# Antibody Fv variants against a TusA family sulfurtransferase

A lone cysteine, set in a loop of small residues, marked the binding site on this TusA family sulfurtransferase from Pyrodictiaceae. All structures and binding outcomes described here were computed, and none was measured.

Target sequence: MVEEKVLDFTNVTGACGDLSVVFESIAERMQPGNILVVKARDDQIEEVKDSLEMVSNYFEVIEEKKVDDNVYEIRLRRK

Starting Fv: VH: QVQLQQSGSELVRPGASVKLSCKASGYTFTSFYMHWVKQRPGQGLEWIGTILPNIDIAYYDEKFKNKATLTVDTSSSTAFMQLSSLTSEDSAVYFCTRMGFGRNGRGEKDYWGQGTLVTVSA VL: QAVVTQESALTTSPGETVTLTCRSSTGAVGKYVSYNWVQEKPDHFFTGLIGDTTNRQPGVPARFSGSLIGHKAALTITGAQTEDESVYFCALGHKQRLVFGGGTKLTVL

Numbering is sequential along each chain. Antibody residues are marked VH or VL, and unmarked residues belong to the target.

In the starting model, CDR-H1 and CDR-H3 met the loop around Cys16. CDR-H2 lay against a nonpolar patch formed by Leu7, Phe9, Val21, Val22 and Ile26, while CDR-L1 faced the acidic helix residues Glu46, Glu47 and Asp50. Each variant added a mutation to the running best, initially the starting Fv.

1. VH Tyr59Thr shortened a CDR-H2 residue that rested on Val21. The predicted consequence was preserved binding. Threonine only grazed Val21, while small contacts appeared elsewhere with Gly14, Cys16 and Gly17. The ring seemed dispensable, but the mutation brought no advantage and was not kept.

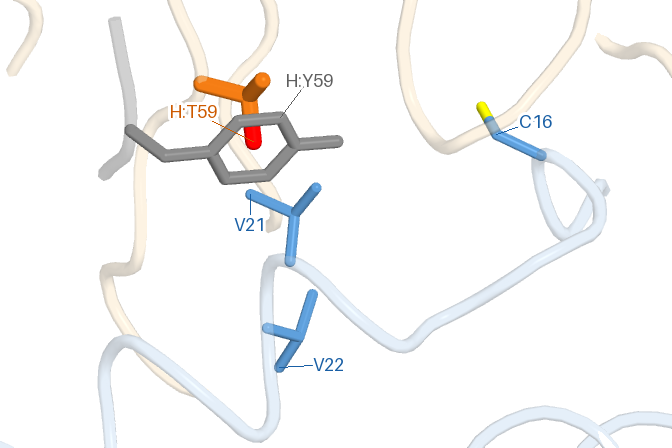
VH Tyr59Thr near Cys16, Val21 and Val22, with the old side chain gray, the new one orange and target residues blue. In every panel, a dashed line is a polar contact in that particular model; a bond that most other predictions lack is treated as absent in the text.

2. VH Gly100Val added a side chain at a CDR-H3 position that had just brushed Ala15. With it, the binder likely ranked above the running best in predicted binding, and the mutation was carried forward. Valine made only light contact with Thr13 and Gly14, but VH Tyr33 gained packing on Val12 and Gly14, and VH Phe101 on Cys16. The salt bridge from VH Arg103 to Glu46 was lost. Replacing flexible glycine may have steadied CDR-H3 and helped nearby rings settle on the cysteine loop.

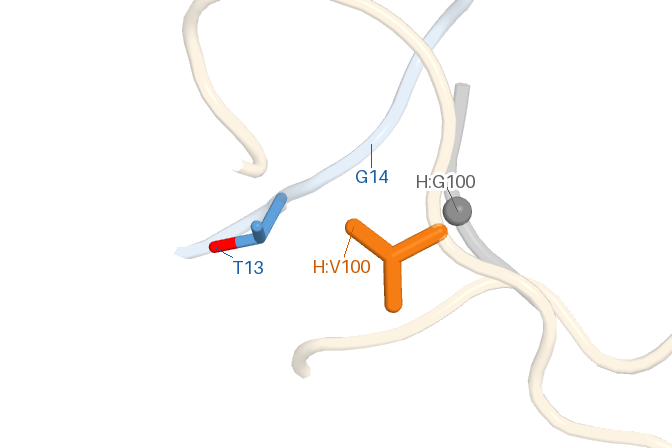
VH Gly100Val near Thr13 and Gly14, with the old binder laid onto the new pose.

3. VH Asn104Asp put a negative charge on a CDR-H3 residue that hydrogen-bonded to the Gly14 backbone. One would expect this variant to bind just as tightly as the running best. Aspartate kept that bond, packed on Thr13 and formed a salt bridge with Arg41. The cost of shedding water from the charges may have offset their attraction, and asparagine stayed.

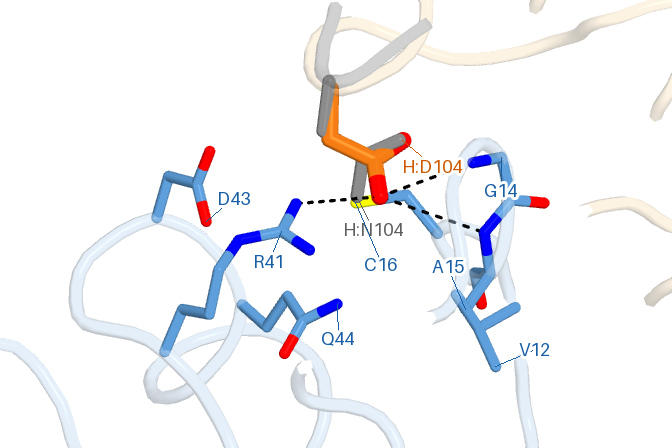
VH Asn104Asp with Gly14, Arg41, Asp43 and Gln44.

4. VL Ser34Pro changed a CDR-L1 residue with no lasting target contact. The variant's predicted affinity was lower than that of the running best. Proline lay just within reach of Gly17 and VH His35 gained contact with Cys16, but VL Tyr32 left Gly17 and VL Gln96 lost its hydrogen bonds to the Cys16 backbone. Proline's restricted backbone may have shifted the neighboring VL loops.

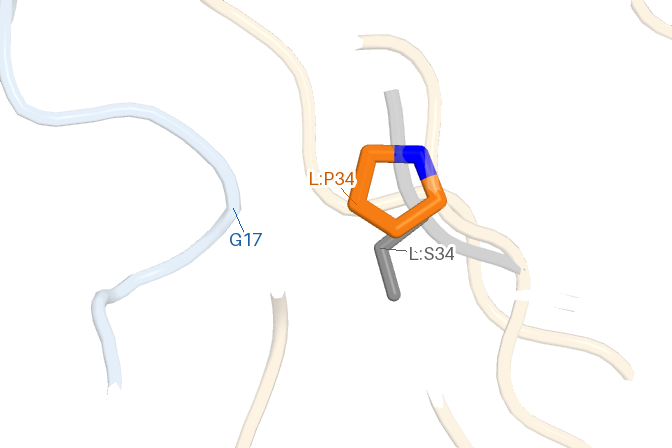
VL Ser34Pro beside Gly17, with the old binder superposed on the new pose.

5. VH Asn104Lys replaced the asparagine bonded to the Gly14 backbone with a long, positive side chain. It yielded a binder predicted to grip just as firmly as the running best. Lysine reached Asp43 and Gln44, hydrogen-bonding to the Asp43 backbone, and formed a salt bridge with Glu47. Either charge could thus find a partner here without a net gain, and lysine was also set aside.

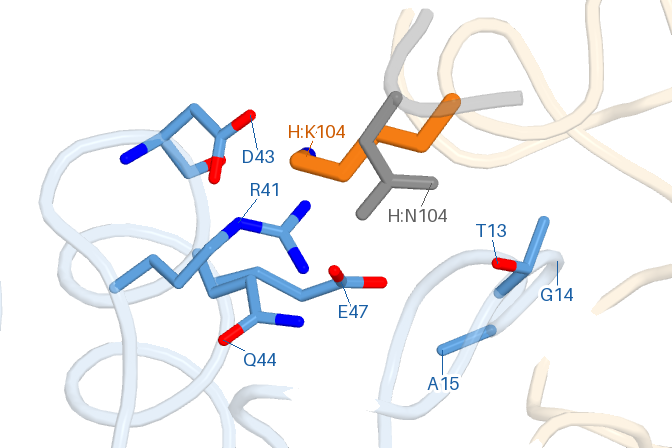
VH Asn104Lys with Gly14, Asp43, Gln44 and Glu47.

6. VL Gly93Tyr placed a large ring at a CDR-L3 position in faint contact with Cys16. In the model, binding was preserved. Tyrosine came no more fully into contact than glycine had. VL Gln96 gained packing on Asp18, while several contacts with Gly14 and Cys16 lapsed. The bulk seemed to be accommodated without adding useful surface.

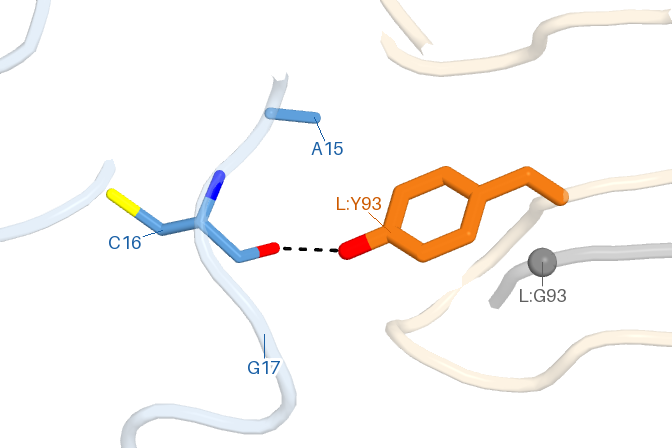
VL Gly93Tyr beside Ala15, Cys16 and Gly17.

7. VH Phe32Tyr added a hydroxyl to the CDR-H1 ring lying on Thr13. With this mutation, the binder was predicted to rank alongside the running best. The ring still packed on Thr13, now joined by VH Glu108, and VH Asn104 lost its bond to Gly14. The hydroxyl found no target partner, which may explain why it added nothing.

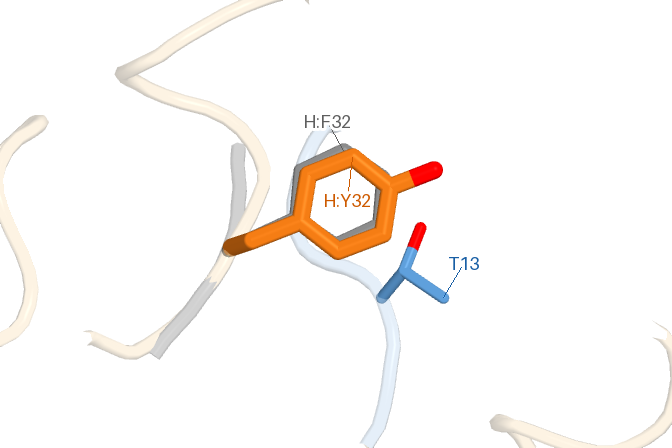
VH Phe32Tyr against Thr13.

8. VL Tyr32Val replaced a CDR-L1 residue that packed on Gly17, Glu47 and Asp50 and hydrogen-bonded to Asp50. This variant would be expected to bind more weakly than the running best. Valine made no stable target contact, and VL Lys31 lost its salt bridge to Glu46, although new backbone contacts formed at Ala15 and Asp18. Tyrosine's reach and hydroxyl probably let it span the cysteine loop and the acidic helix, which a short nonpolar side chain could not do.

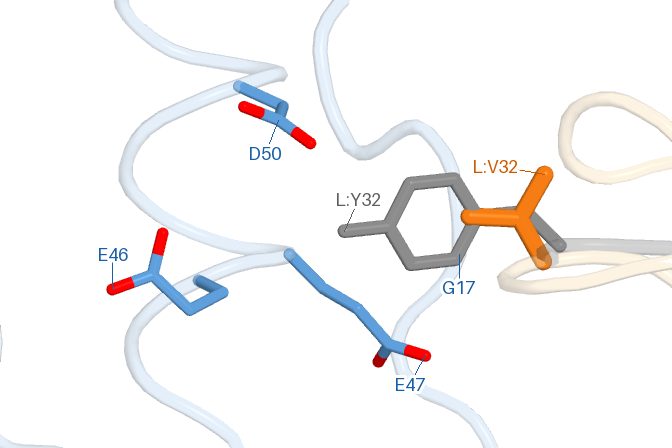
VL Tyr32Val with Gly17, Glu46, Glu47 and Asp50.

9. VH Tyr59His revisited a CDR-H2 residue that by then had no persistent target contact. Predicted affinity was about the same as that of the running best. Histidine packed on Val21, and VL Gln96 traded a hydrogen bond to the Cys16 backbone for bonds to Gly17 and Asp18. As with threonine, the result suggested a permissive position.

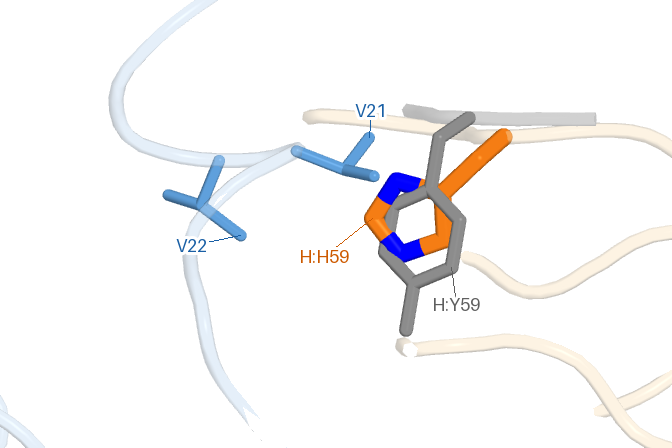
VH Tyr59His near Val21 and Val22.

10. VH Leu52Lys introduced a charge where CDR-H2 packed on Val12. The resulting binder gripped less firmly than the running best in the prediction. Lysine gave up Val12 and only skimmed Val22, while VL Gln96 lost Leu19 and gained Gly17 and Val22. The nonpolar surroundings probably offered nothing to compensate the charged amine.

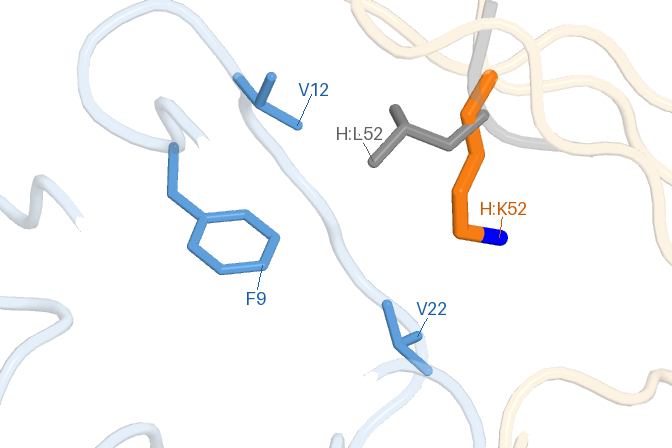
VH Leu52Lys among Phe9, Val12 and Val22.

11. VL Gly93Thr tried a small, branched side chain at the CDR-L3 glycine that grazed Cys16. The computed consequence was essentially unchanged binding. Threonine also only grazed Cys16. VL Gln96 lost its hydrogen bonds to that residue, while VH Asn104 gained one to Glu47. Like tyrosine, threonine appeared to rearrange contacts without improving the fit, so glycine remained.

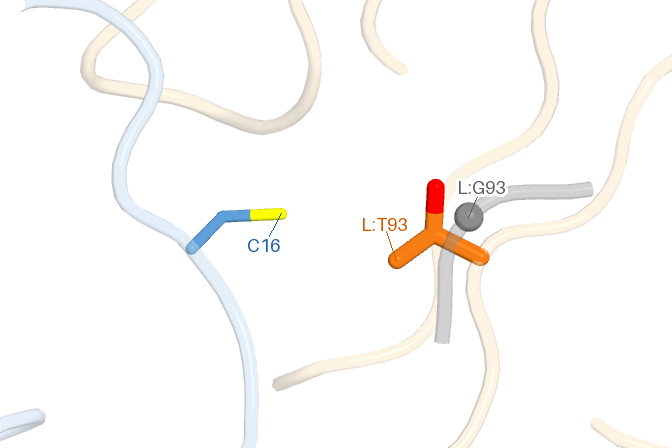
VL Gly93Thr beside Cys16.

12. VL Arg97Ala trimmed a CDR-L3 residue that had no regular contact with the target. With it, the binder likely ranked above the running best in modelled binding, and it was kept alongside VH Gly100Val. Alanine made marginal contact with Cys16, VH Asn104 switched its backbone partner from Gly14 to Asp43, and VH Glu108 packed on Thr13. These shifts did not clearly explain the gain, though removing a bulky, charged side chain may have let CDR-L3 sit more easily.

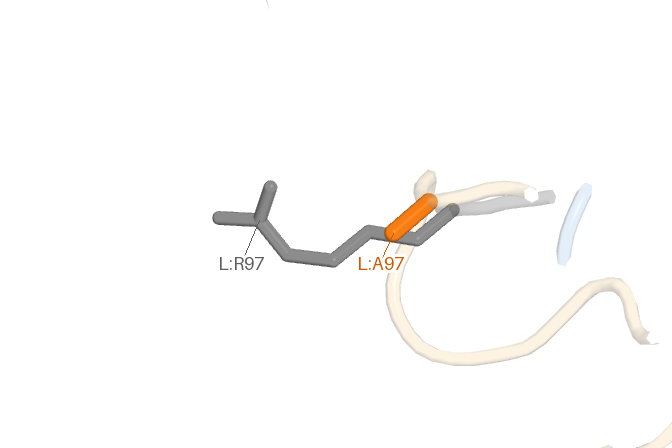
VL Arg97Ala, with no target residue close enough to be drawn.

13. VH Asn104Asp was tried again, now that the asparagine packed on Asp43 and hydrogen-bonded to its backbone. One would expect this variant to bind more weakly than the running best. Aspartate made the same contacts with Thr13, Gly14 and Arg41 as in variant 3, and VH Glu108 left Thr13. This time the exchange cost the Asp43 contact, which may be why a previously neutral mutation became unfavorable.

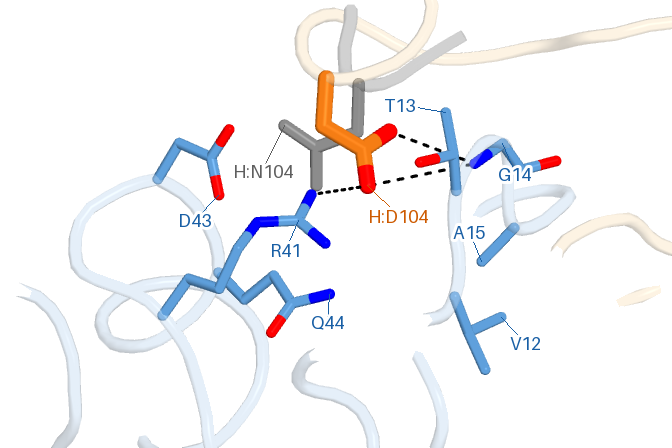
VH Asn104Asp with Thr13, Gly14, Arg41 and Asp43.

14. VH Tyr33Asp put a short acid in place of the CDR-H1 ring covering Val12, Gly14 and Ala15. Predicted affinity was far lower than that of the running best. Aspartate held only Ala15. VH Leu52 also lost Val12, and VH Phe101 lost its backbone hydrogen bond to Ala15. Removing the ring and placing a charge against this uncharged stretch probably undermined the center of the interface.

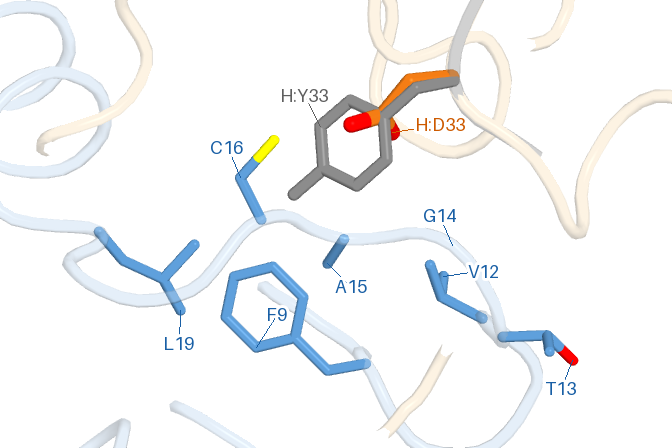
VH Tyr33Asp with Val12, Gly14, Ala15 and Cys16.

15. VH Asn54Phe made an aromatic residue of a CDR-H2 asparagine that hydrogen-bonded to the Asp8 backbone. It yielded a binder predicted to grip more firmly, which became the running best. Phenylalanine packed on Leu7, Phe9 and Val12, taking over the last from VH Leu52. VH Ile57 moved from Ile26 to Ser25 and Arg29, and VH Tyr33 shifted from Gly14 to Cys16. Covering the nonpolar patch was probably worth more than the lost hydrogen bond.

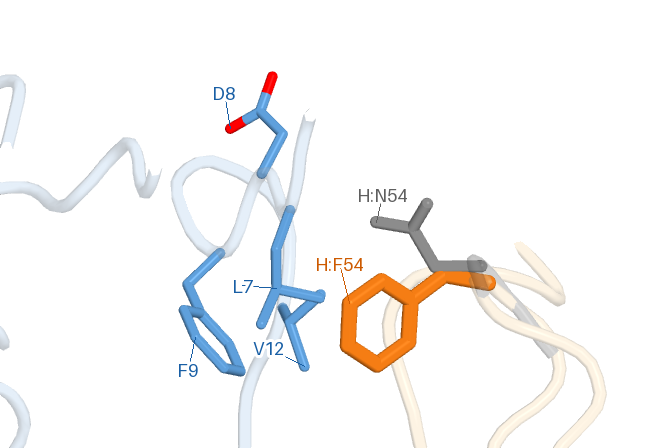
VH Asn54Phe with Leu7, Asp8, Phe9 and Val12.

16. VH Phe101Tyr added a hydroxyl to the CDR-H3 ring resting on Cys16. The predicted consequence was preserved binding. Tyrosine made only glancing contacts from Gly14 to Gly17, VH Glu108 packed on Thr13, and VL Gln96 lost a hydrogen bond to Cys16. Close packing by this ring did not appear essential.

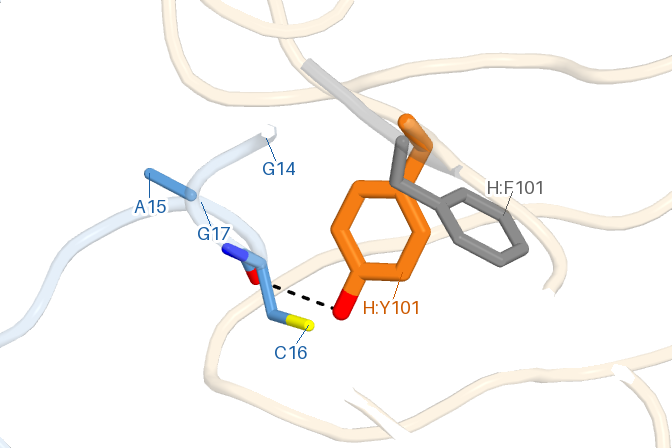
VH Phe101Tyr along Gly14, Ala15, Cys16 and Gly17.

17. VH Phe101Met exchanged the same ring on Cys16 for a flexible nonpolar chain. With it, the binder likely ranked level with the running best in predicted binding. Methionine still packed on Cys16. VL Lys95 gained a backbone hydrogen bond to Gly17, while VL Gln96 lost one to Cys16. Aromaticity seemed unnecessary here, and phenylalanine was retained for want of any gain.

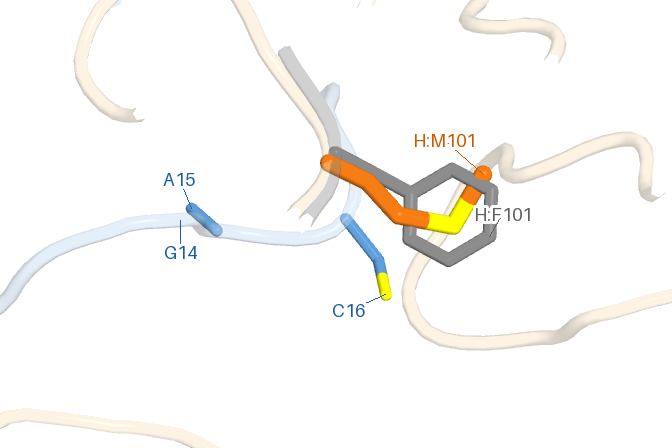
VH Phe101Met with Gly14, Ala15 and Cys16.

The best design overall was variant 15, carrying VH Asn54Phe + VH Gly100Val + VL Arg97Ala. Its predicted binding was far better than that of the starting Fv, and its interface was modelled with confidence.

Final Fv: VH: QVQLQQSGSELVRPGASVKLSCKASGYTFTSFYMHWVKQRPGQGLEWIGTILPFIDIAYYDEKFKNKATLTVDTSSSTAFMQLSSLTSEDSAVYFCTRMVFGRNGRGEKDYWGQGTLVTVSA VL: QAVVTQESALTTSPGETVTLTCRSSTGAVGKYVSYNWVQEKPDHFFTGLIGDTTNRQPGVPARFSGSLIGHKAALTITGAQTEDESVYFCALGHKQALVFGGGTKLTVL

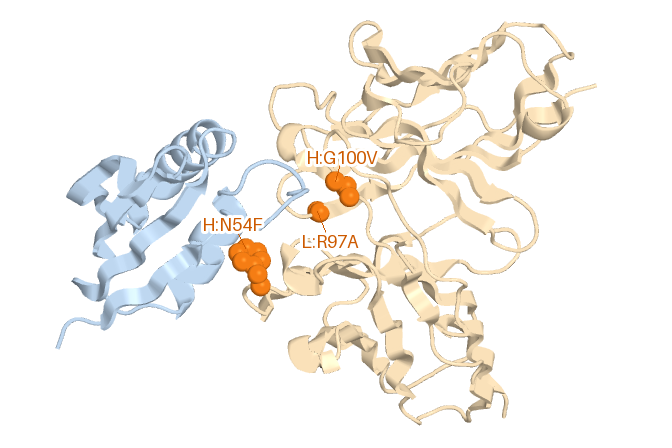
The final complex, with the target pale blue, the binder pale orange and side chains that differ from the start as orange spheres.

Against this target, the predictions favored close coverage of the cysteine loop, with an anchor on either side. Tyrosine at VH 33 covered the loop, while VH Ser31 and VL Gln96 hydrogen-bonded to its backbone. On one side, the Leu7, Phe9 and Val12 patch suited nonpolar residues, with phenylalanine at VH 54 and leucine at VH 52. On the other, the acidic helix suited tyrosine at VL 32, accompanied by salt bridges from VL Lys31. Valine at VH 100 and alanine at VL 97 were favored despite little direct contact, whereas VH 32, VH 59, VH 101 and VL 93 tolerated the alternatives tried.

The predictions disfavored acid at VH 33 most strongly, as well as lysine at VH 52, a short side chain at VL 32 and proline at VL 34. New salt bridges from VH 104 brought no predicted gain, and aspartate there was best avoided once VL Arg97Ala was in place.